Client: The target is competence protein ComEA from Gammaproteobacteria, possibly just one domain of it: MIRTICLAALLTLGGMTAANDVASEPTVNINQADAATLAEALHGVGLARAEAIVRYREANGGFMTPEELANVSGIGLATVDRNQARIRVSDEE

The starting nanobody is: QVQLQESGGGLVQAGGSLRLSCAASGSLSSFDAMGWYRQAPGKQREFVAISNEERSRYAGSVKGRFTISRDNAKNTVYLQMNSLEPEDTAVYYCNVYRRRTNYWGQGTQVTVSA

A model of the two together, with the target as the first chain:
């Protein structure tokens, strides 16, 4: 008898969905995310500043670096530093 | 590891010009972006200019007066500063961005007298 699939998968299916490594902080792509998503993901950035981020990238063709956020009104380098681990400018990384 | 060395700062009268240089320890084509920031006395460090191989962008207060450029053969990025005003007085920092990491130079002082 193939010992029930539950037994054979006892350790593999039952508790070991290891593909979901949750150790890293979630990140947000500041060149793609909408204002609501930006405001939720970026500490110290409320909806008004998140809308300014979107307007900035639409007017300028996107951010080249996370630090370029400091050119958005109401956002300084201190805010960028607080969020450094959460910001992407590209999905390729 | 990227090392950056700024030079070209100094004292200049209002209306004058300076060119800042930033020599990098690696090939400029390996960087995702390069830029300049500044910190005036009593203020936080602020954005001045940034470029990649396709385009450049400037803070509104310097647009039309400052130009960022690069010389790949010398691994050097430049900031040409024209029509300088006393409000441009600051320590200017070179910055490069590579593989999600920022690298900063030690800064060079620019002082614009009235």
């Amino acid at each position: 008898m193939i010992r029930t699939i539950c037994l054979a998968a006892l350790l593999t299916l039952g508790g070991m969905t290891a593909a979901n490594d949750v150790a890293s902080e979630p990140t947000v792509n500041i060149n793609q995310a909408d204002a609501a998503t930006l405001a939720e993901a970026l500490h110290g950035v409320g909806l008004a500043r998140a809308e300014a981020i979107v307007r900035y990238r639409e007017a300028n063709g996107g951010f080249m670096t996370p630090e370029e956020l400091a050119n958005v009104s109401g956002i300084g380098l201190a805010t960028v530093d607080r969020n450094q681990a959460r910001i992407r400018v590209s999905d390729e990384e | 590891q990227v090392q950056l060395q700024e030079s070209g700062g100094g004292l200049v009268q209002a209306g004058g010009s300076l060119r800042l240089s930033c020599a990098a320890s690696g090939s400029l084509s390996s960087f995702d972006a390069m830029g300049w920031y500044r910190q005036a006395p009593g203020k936080q460090r602020e954005f001045v200019a940034i470029s990649n191989e396709e385009r450049s962008r400037y803070a509104g207060s310097v647009k039309g007066r400052f130009t960022i450029s690069r010389d790949n053969a010398k691994n050097t990025v430049y900031l040409q500063m024209n029509s300088l005003e006393p409000e441009d007085t600051a320590v200017y920092y070179c910055n490069v961005y590579r593989r999600r990491t920022n690298y900063w130079g030690q800064g060079t002082q620019v002082t614009v007298s009235a």

Where do they meet?

Consultant: Numbering each chain sequentially, with no antibody scheme, the site centers on target residues Asn60 to Asn71. The nanobody's CDR2 covers Met64 and its neighbors, CDR3 reaches Thr65 to Glu67 and the target's tail, and framework residues Tyr37, Arg45 and Phe47 meet Glu67, Asn71 and Leu77. Every structure and outcome here is a computed estimate, not a measurement. Each design mutates the best nanobody so far, the incumbent, and is compared with it.

Client: What does Ile50→Thr in CDR2 do?

Consultant: It ranks about level, so Ile50 stays. Isoleucine rests against the target's Met64, Thr65 and Glu68. The smaller threonine loses Thr65, apparently at little cost.

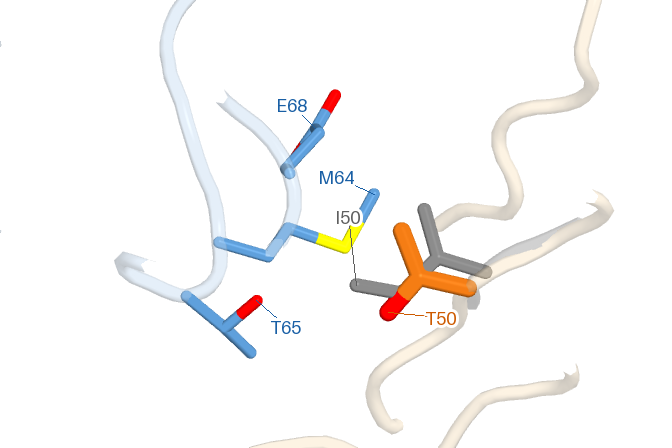
Ile50→Thr beside target Met64, Thr65 and Glu68, with the old side chain gray, the new one orange and target residues blue. Only one of the repeated predictions is pictured each time, with dashes for its possible hydrogen bonds; the text follows the consensus of the predictions, so the two can differ.

Client: And Tyr97→Lys with Arg100→Thr, in CDR3?

Consultant: The calculation disfavors the pair. Tyr97 lies against target Thr65 and Pro66, and Arg100 against target Arg88 and Glu93. The variant cannot be placed reliably, so neither mutation can be singled out.

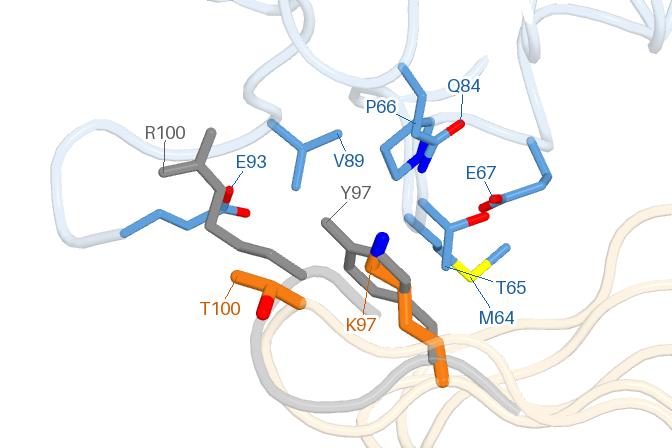
Tyr97→Lys and Arg100→Thr near target Thr65, Pro66 and Glu93.

Client: What about Arg57→Leu in CDR2, with Tyr97→Val?

Consultant: It ranks lower, and its binding mode is uncertain. Arg57 hydrogen-bonds to the target backbone at Asn60 and Gly62 and forms a salt bridge with Glu68. Leucine's side chain can do neither, though losing the Tyr97 ring may also matter.

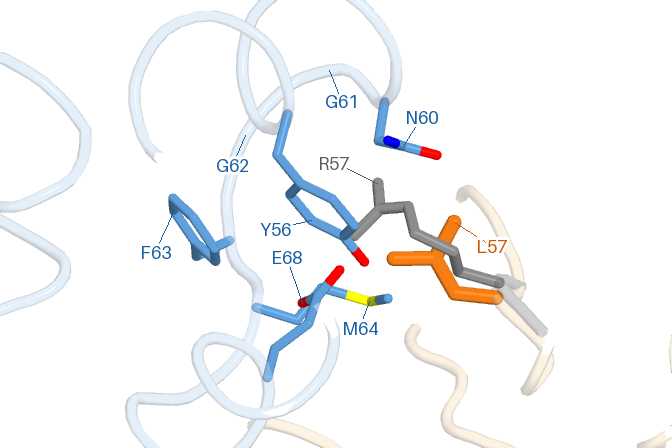
Arg57→Leu near target Asn60, Gly62 and Glu68.

Client: Tyr97→Leu by itself?

Consultant: The predicted effect is negative, with no dependable placement. Aromatic rings often stack well on proline, so leucine may be a poor substitute over target Thr65 and Pro66.

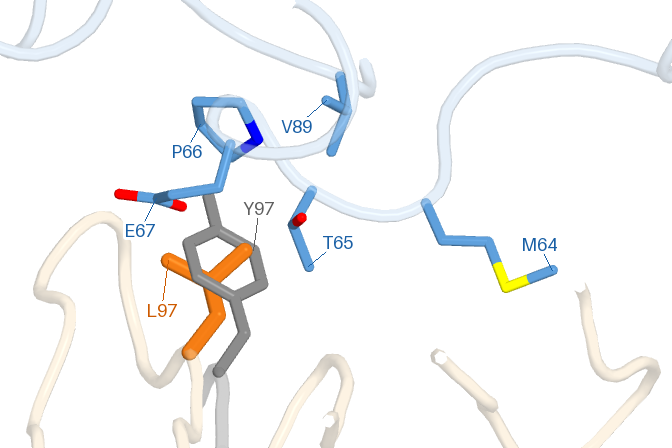
Tyr97→Leu near target Thr65 and Pro66.

Client: Asn52→Ile, in CDR2?

Consultant: That is inferior by the score. Asn52 touches target Met64, which might seem to invite a hydrophobic partner, yet the complex becomes uncertain. Perhaps the loop needs a small polar residue here.

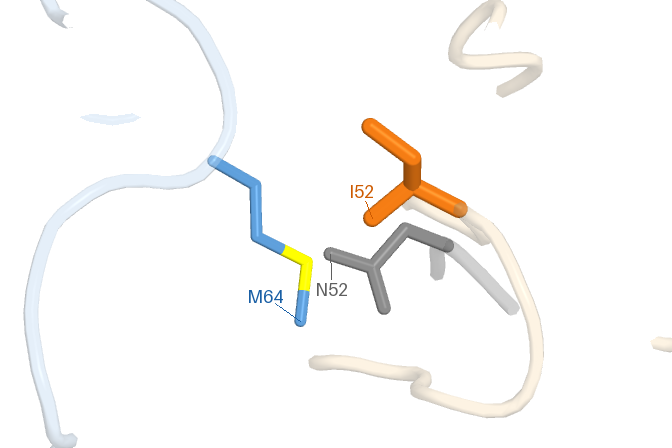
Asn52→Ile beside target Met64.

Client: Ser56→Asn in CDR2, plus Arg100→Gly?

Consultant: Together they are expected to reduce affinity, and the docking is unclear. Ser56 has no consistent target contact, while glycine removes the side chain that meets target Arg88 and Glu93. Either change could also disturb its loop.

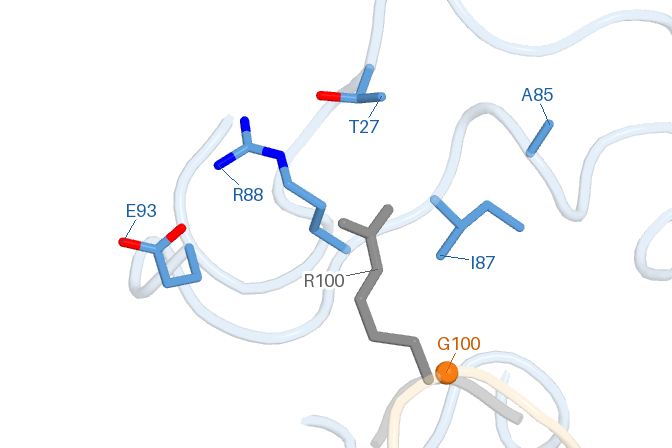
Arg100→Gly near target Arg88 and Glu93.

Client: How does Asn52→Asp with Arg100→Tyr fare?

Consultant: The ranking hardly moves, and neither is kept. Aspartate, similar in shape to asparagine, still touches target Met64. Tyrosine retains the contacts with target Arg88 and Glu93 and adds a hydrogen bond to the Glu92 backbone.

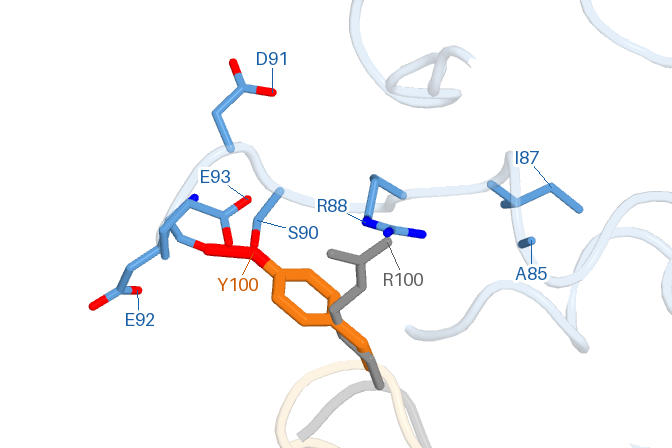
Arg100→Tyr near target Arg88, Glu92 and Glu93.

Client: Ser56→Thr?

Consultant: The calculation is indifferent, so serine stays. Neither residue holds a steady contact with the target, though the nanobody's neighboring Arg57 loses its packing against target Glu68.

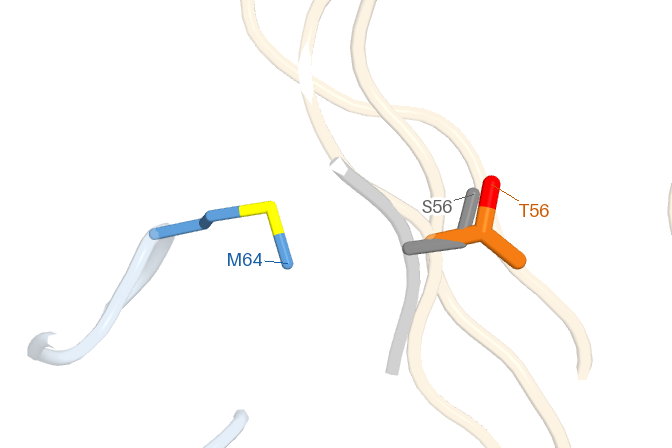
Ser56→Thr with target Met64 nearby.

Client: Asn102→Ser, in CDR3?

Consultant: It ranks far higher and becomes the incumbent. Asparagine both hydrogen-bonds to target Glu67 and presses against it, whereas serine keeps only the bond. A compact hydroxyl may satisfy the carboxylate with less crowding, although the contacts do not explain so large a gain.

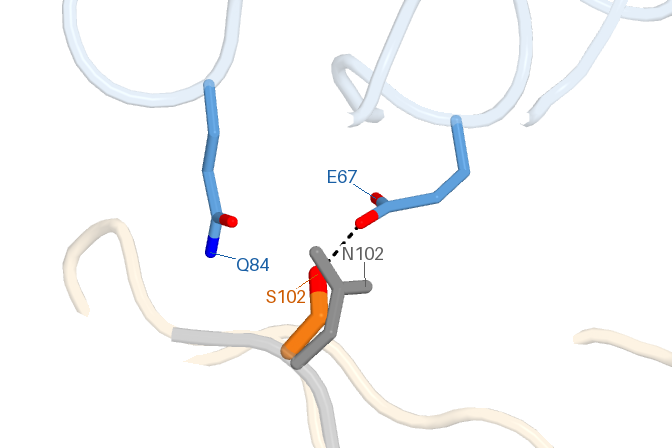
Asn102→Ser near target Glu67 and Gln84.

Client: Next, Ser51→Tyr in CDR2 with Arg100→Asn?

Consultant: This design is disfavored by the calculation. Position 51 only grazes target Met64 with either residue, while position 100 trades target Glu93 for Arg88. Losing a positive charge near the acidic tail could hurt, as could fitting in a bulky tyrosine.

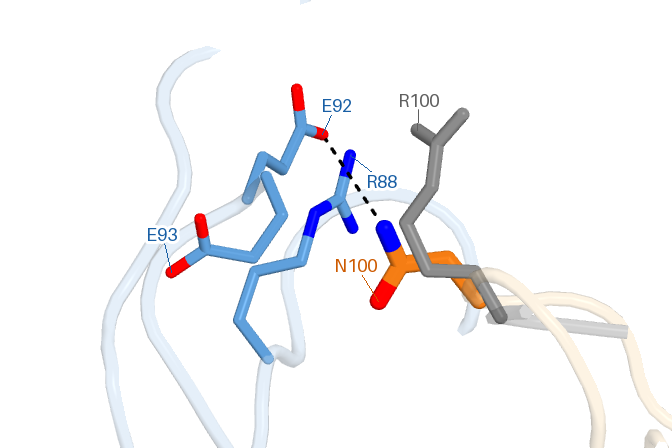
Arg100→Asn near target Arg88, Glu92 and Glu93.

Client: And Ser56→Thr, now alongside Ser102?

Consultant: This time it ranks lower. Position 56 still makes no consistent contact, and the nanobody's Arg55 even gains a hydrogen bond to the backbone of target Gly62. The contacts do not account for the drop.

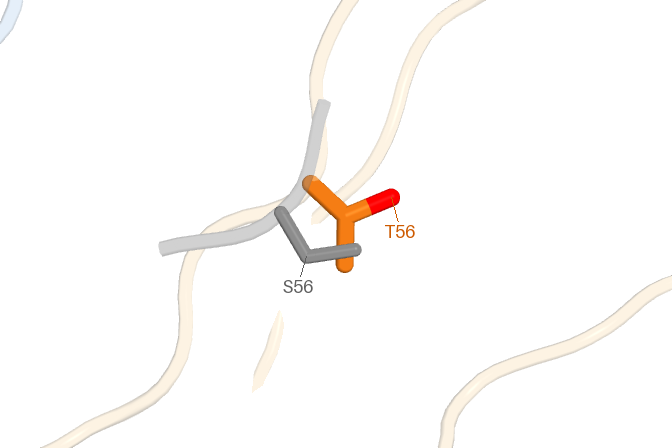
Ser56→Thr, with no target residue close enough to draw.

Client: Arg100→Lys?

Consultant: The predicted effect is neutral, and arginine remains. Arginine leans on target Glu93, while lysine keeps the charge but only brushes Glu92 and Glu93. Close packing there seems dispensable.

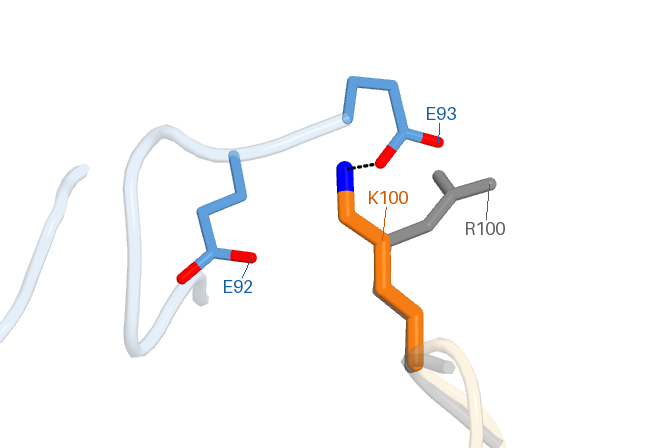
Arg100→Lys near target Glu92 and Glu93.

Client: What of Ala33→Met in CDR1, with Arg57→Tyr?

Consultant: They are far inferior by the score, and no trustworthy arrangement emerges. Ala33 already touches target Met64, so methionine may not fit. Tyrosine may be too rigid to reproduce Arg57's bonds to target Asn60, Gly62 and Glu68. The two effects cannot be separated.

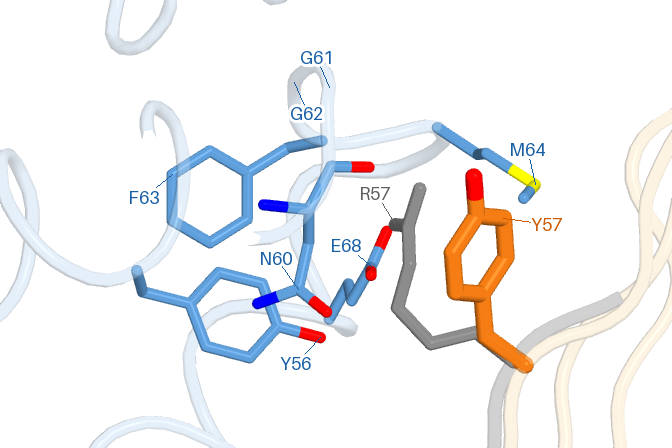
Arg57→Tyr, laid onto the earlier design's pose, near target Asn60, Gly62 and Glu68.

Client: Arg57→Lys with Ser102→Arg?

Consultant: The pair is expected to reduce affinity sharply, and the binding mode is unresolved. Lysine keeps the charge facing target Glu68 but has less hydrogen-bonding versatility. Arginine at 102 could complement target Glu67, yet may crowd a spot that suits serine. Either could be responsible.

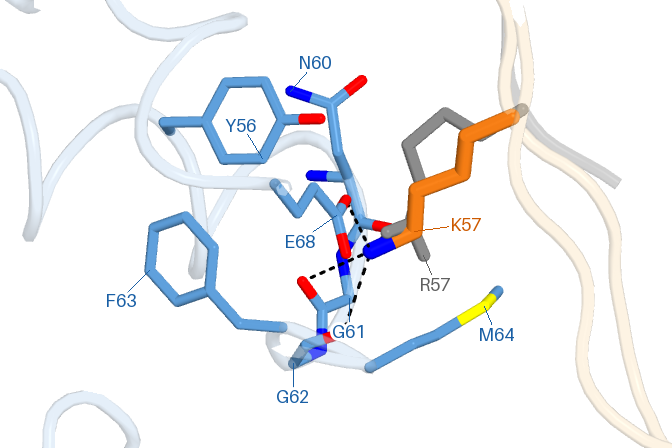
Arg57→Lys near target Asn60, Gly62 and Glu68.

Client: Ile50→Leu with Arg55→Tyr, both in CDR2?

Consultant: The calculation favors this design, making it the incumbent. Leucine keeps isoleucine's contacts with target Met64, Thr65 and Glu68. Tyrosine gives up arginine's hydrogen bond to the target's Gly61 backbone and only skims Met64, while the nanobody's Arg100 gains a salt bridge to target Glu93. That bridge or a better leucine fit might help, but the credit belongs to the pair.

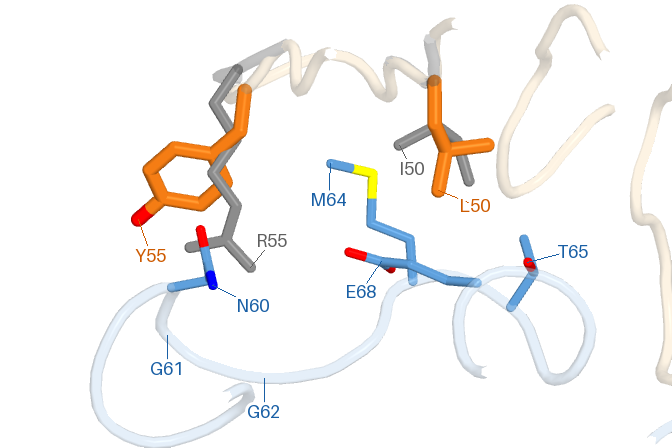
Ile50→Leu and Arg55→Tyr near target Gly61, Met64, Thr65 and Glu68.

Client: Then Leu50→Phe with Tyr55→Phe?

Consultant: It ranks far lower and cannot be positioned with confidence. A ring at 50 may be too large for the space against target Met64, Thr65 and Glu68. Position 55, only lightly touching Met64, also loses its hydroxyl, so the cause is ambiguous.

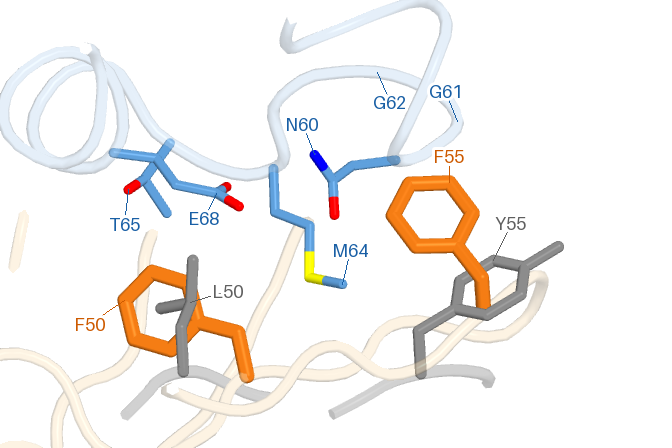
Leu50→Phe and Tyr55→Phe near target Gly61, Met64, Thr65 and Glu68.

Client: How does Tyr97→Leu do in this incumbent?

Consultant: The predicted effect is strongly negative. Leucine still meets target Thr65 and Pro66 but loses tyrosine's contact with Val89. The nanobody's Tyr37 also loses target Leu77, and the Arg100 salt bridge disappears. The ring may help seat the wider interface.

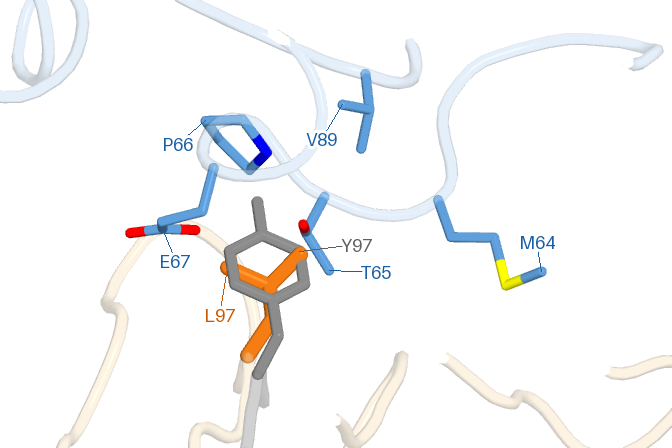
Tyr97→Leu near target Thr65, Pro66 and Val89.

Client: And Arg57→Asn?

Consultant: It is expected to enhance affinity and is kept. Asparagine still touches target Asn60 and Met64 and bonds to the Asn60 backbone. It gives up the Gly62 bond and replaces the Glu68 salt bridge with a hydrogen bond. The nanobody's Tyr55 now lies against target Gly61 and bonds to its backbone, and Phe47 gains target Glu68, although Arg100 loses its salt bridge. The shorter side chain plausibly lets its neighbors settle closer.

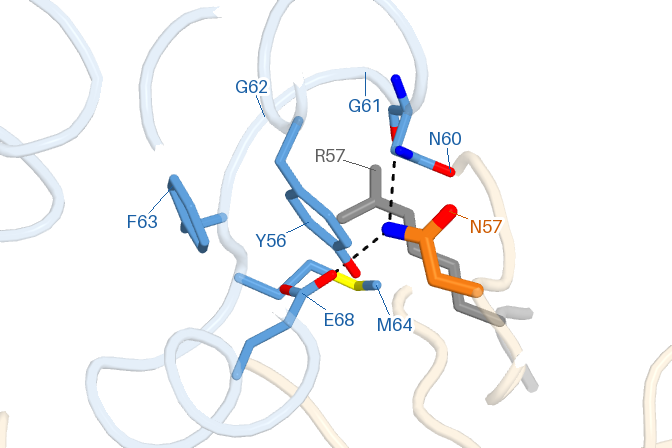
Arg57→Asn near target Asn60, Gly62, Met64 and Glu68.

Client: Which design is best overall?

Consultant: That one, carrying Ile50→Leu, Arg55→Tyr, Arg57→Asn and Asn102→Ser. It ranks far above the start, with a confidently predicted interface: QVQLQESGGGLVQAGGSLRLSCAASGSLSSFDAMGWYRQAPGKQREFVALSNEEYSNYAGSVKGRFTISRDNAKNTVYLQMNSLEPEDTAVYYCNVYRRRTSYWGQGTQVTVSA

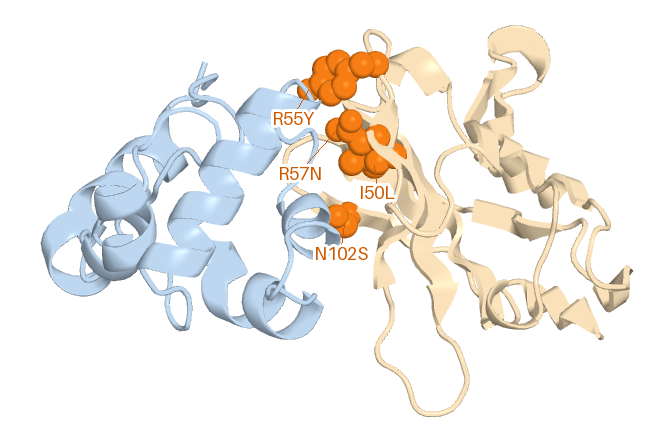
The final complex, with the target pale blue, the nanobody pale orange and the side chains that differ from the start as orange spheres.

Client: So what does this target want from a binder?

Consultant: The predictions favor compact hydrogen-bonding residues facing its glutamates, namely Ser102 for target Glu67 and Asn57 for target Glu68 and the Asn60 backbone. Neither needs a positive charge. Around target Met64, they favor a medium aliphatic residue at 50, a small polar one at 52, and Tyr55, which arrives together with Leu50 and ultimately bonds to the target's Gly61 and Gly62 backbone. Tyr97 should cover target Thr65 and Pro66. Framework Tyr37, Arg45 and Phe47 support the interface at target Glu67, Asn71 and Leu77, though no design varies them. Position 100 tolerates lysine and, alongside Asp52, tyrosine.

The predictions argue against leucine at 97, isoleucine at 52 and, less consistently, threonine at 56. Added bulk at 33, 50, 51 or 102 and short side chains at 100 are also suspect, but that evidence comes only from paired mutations.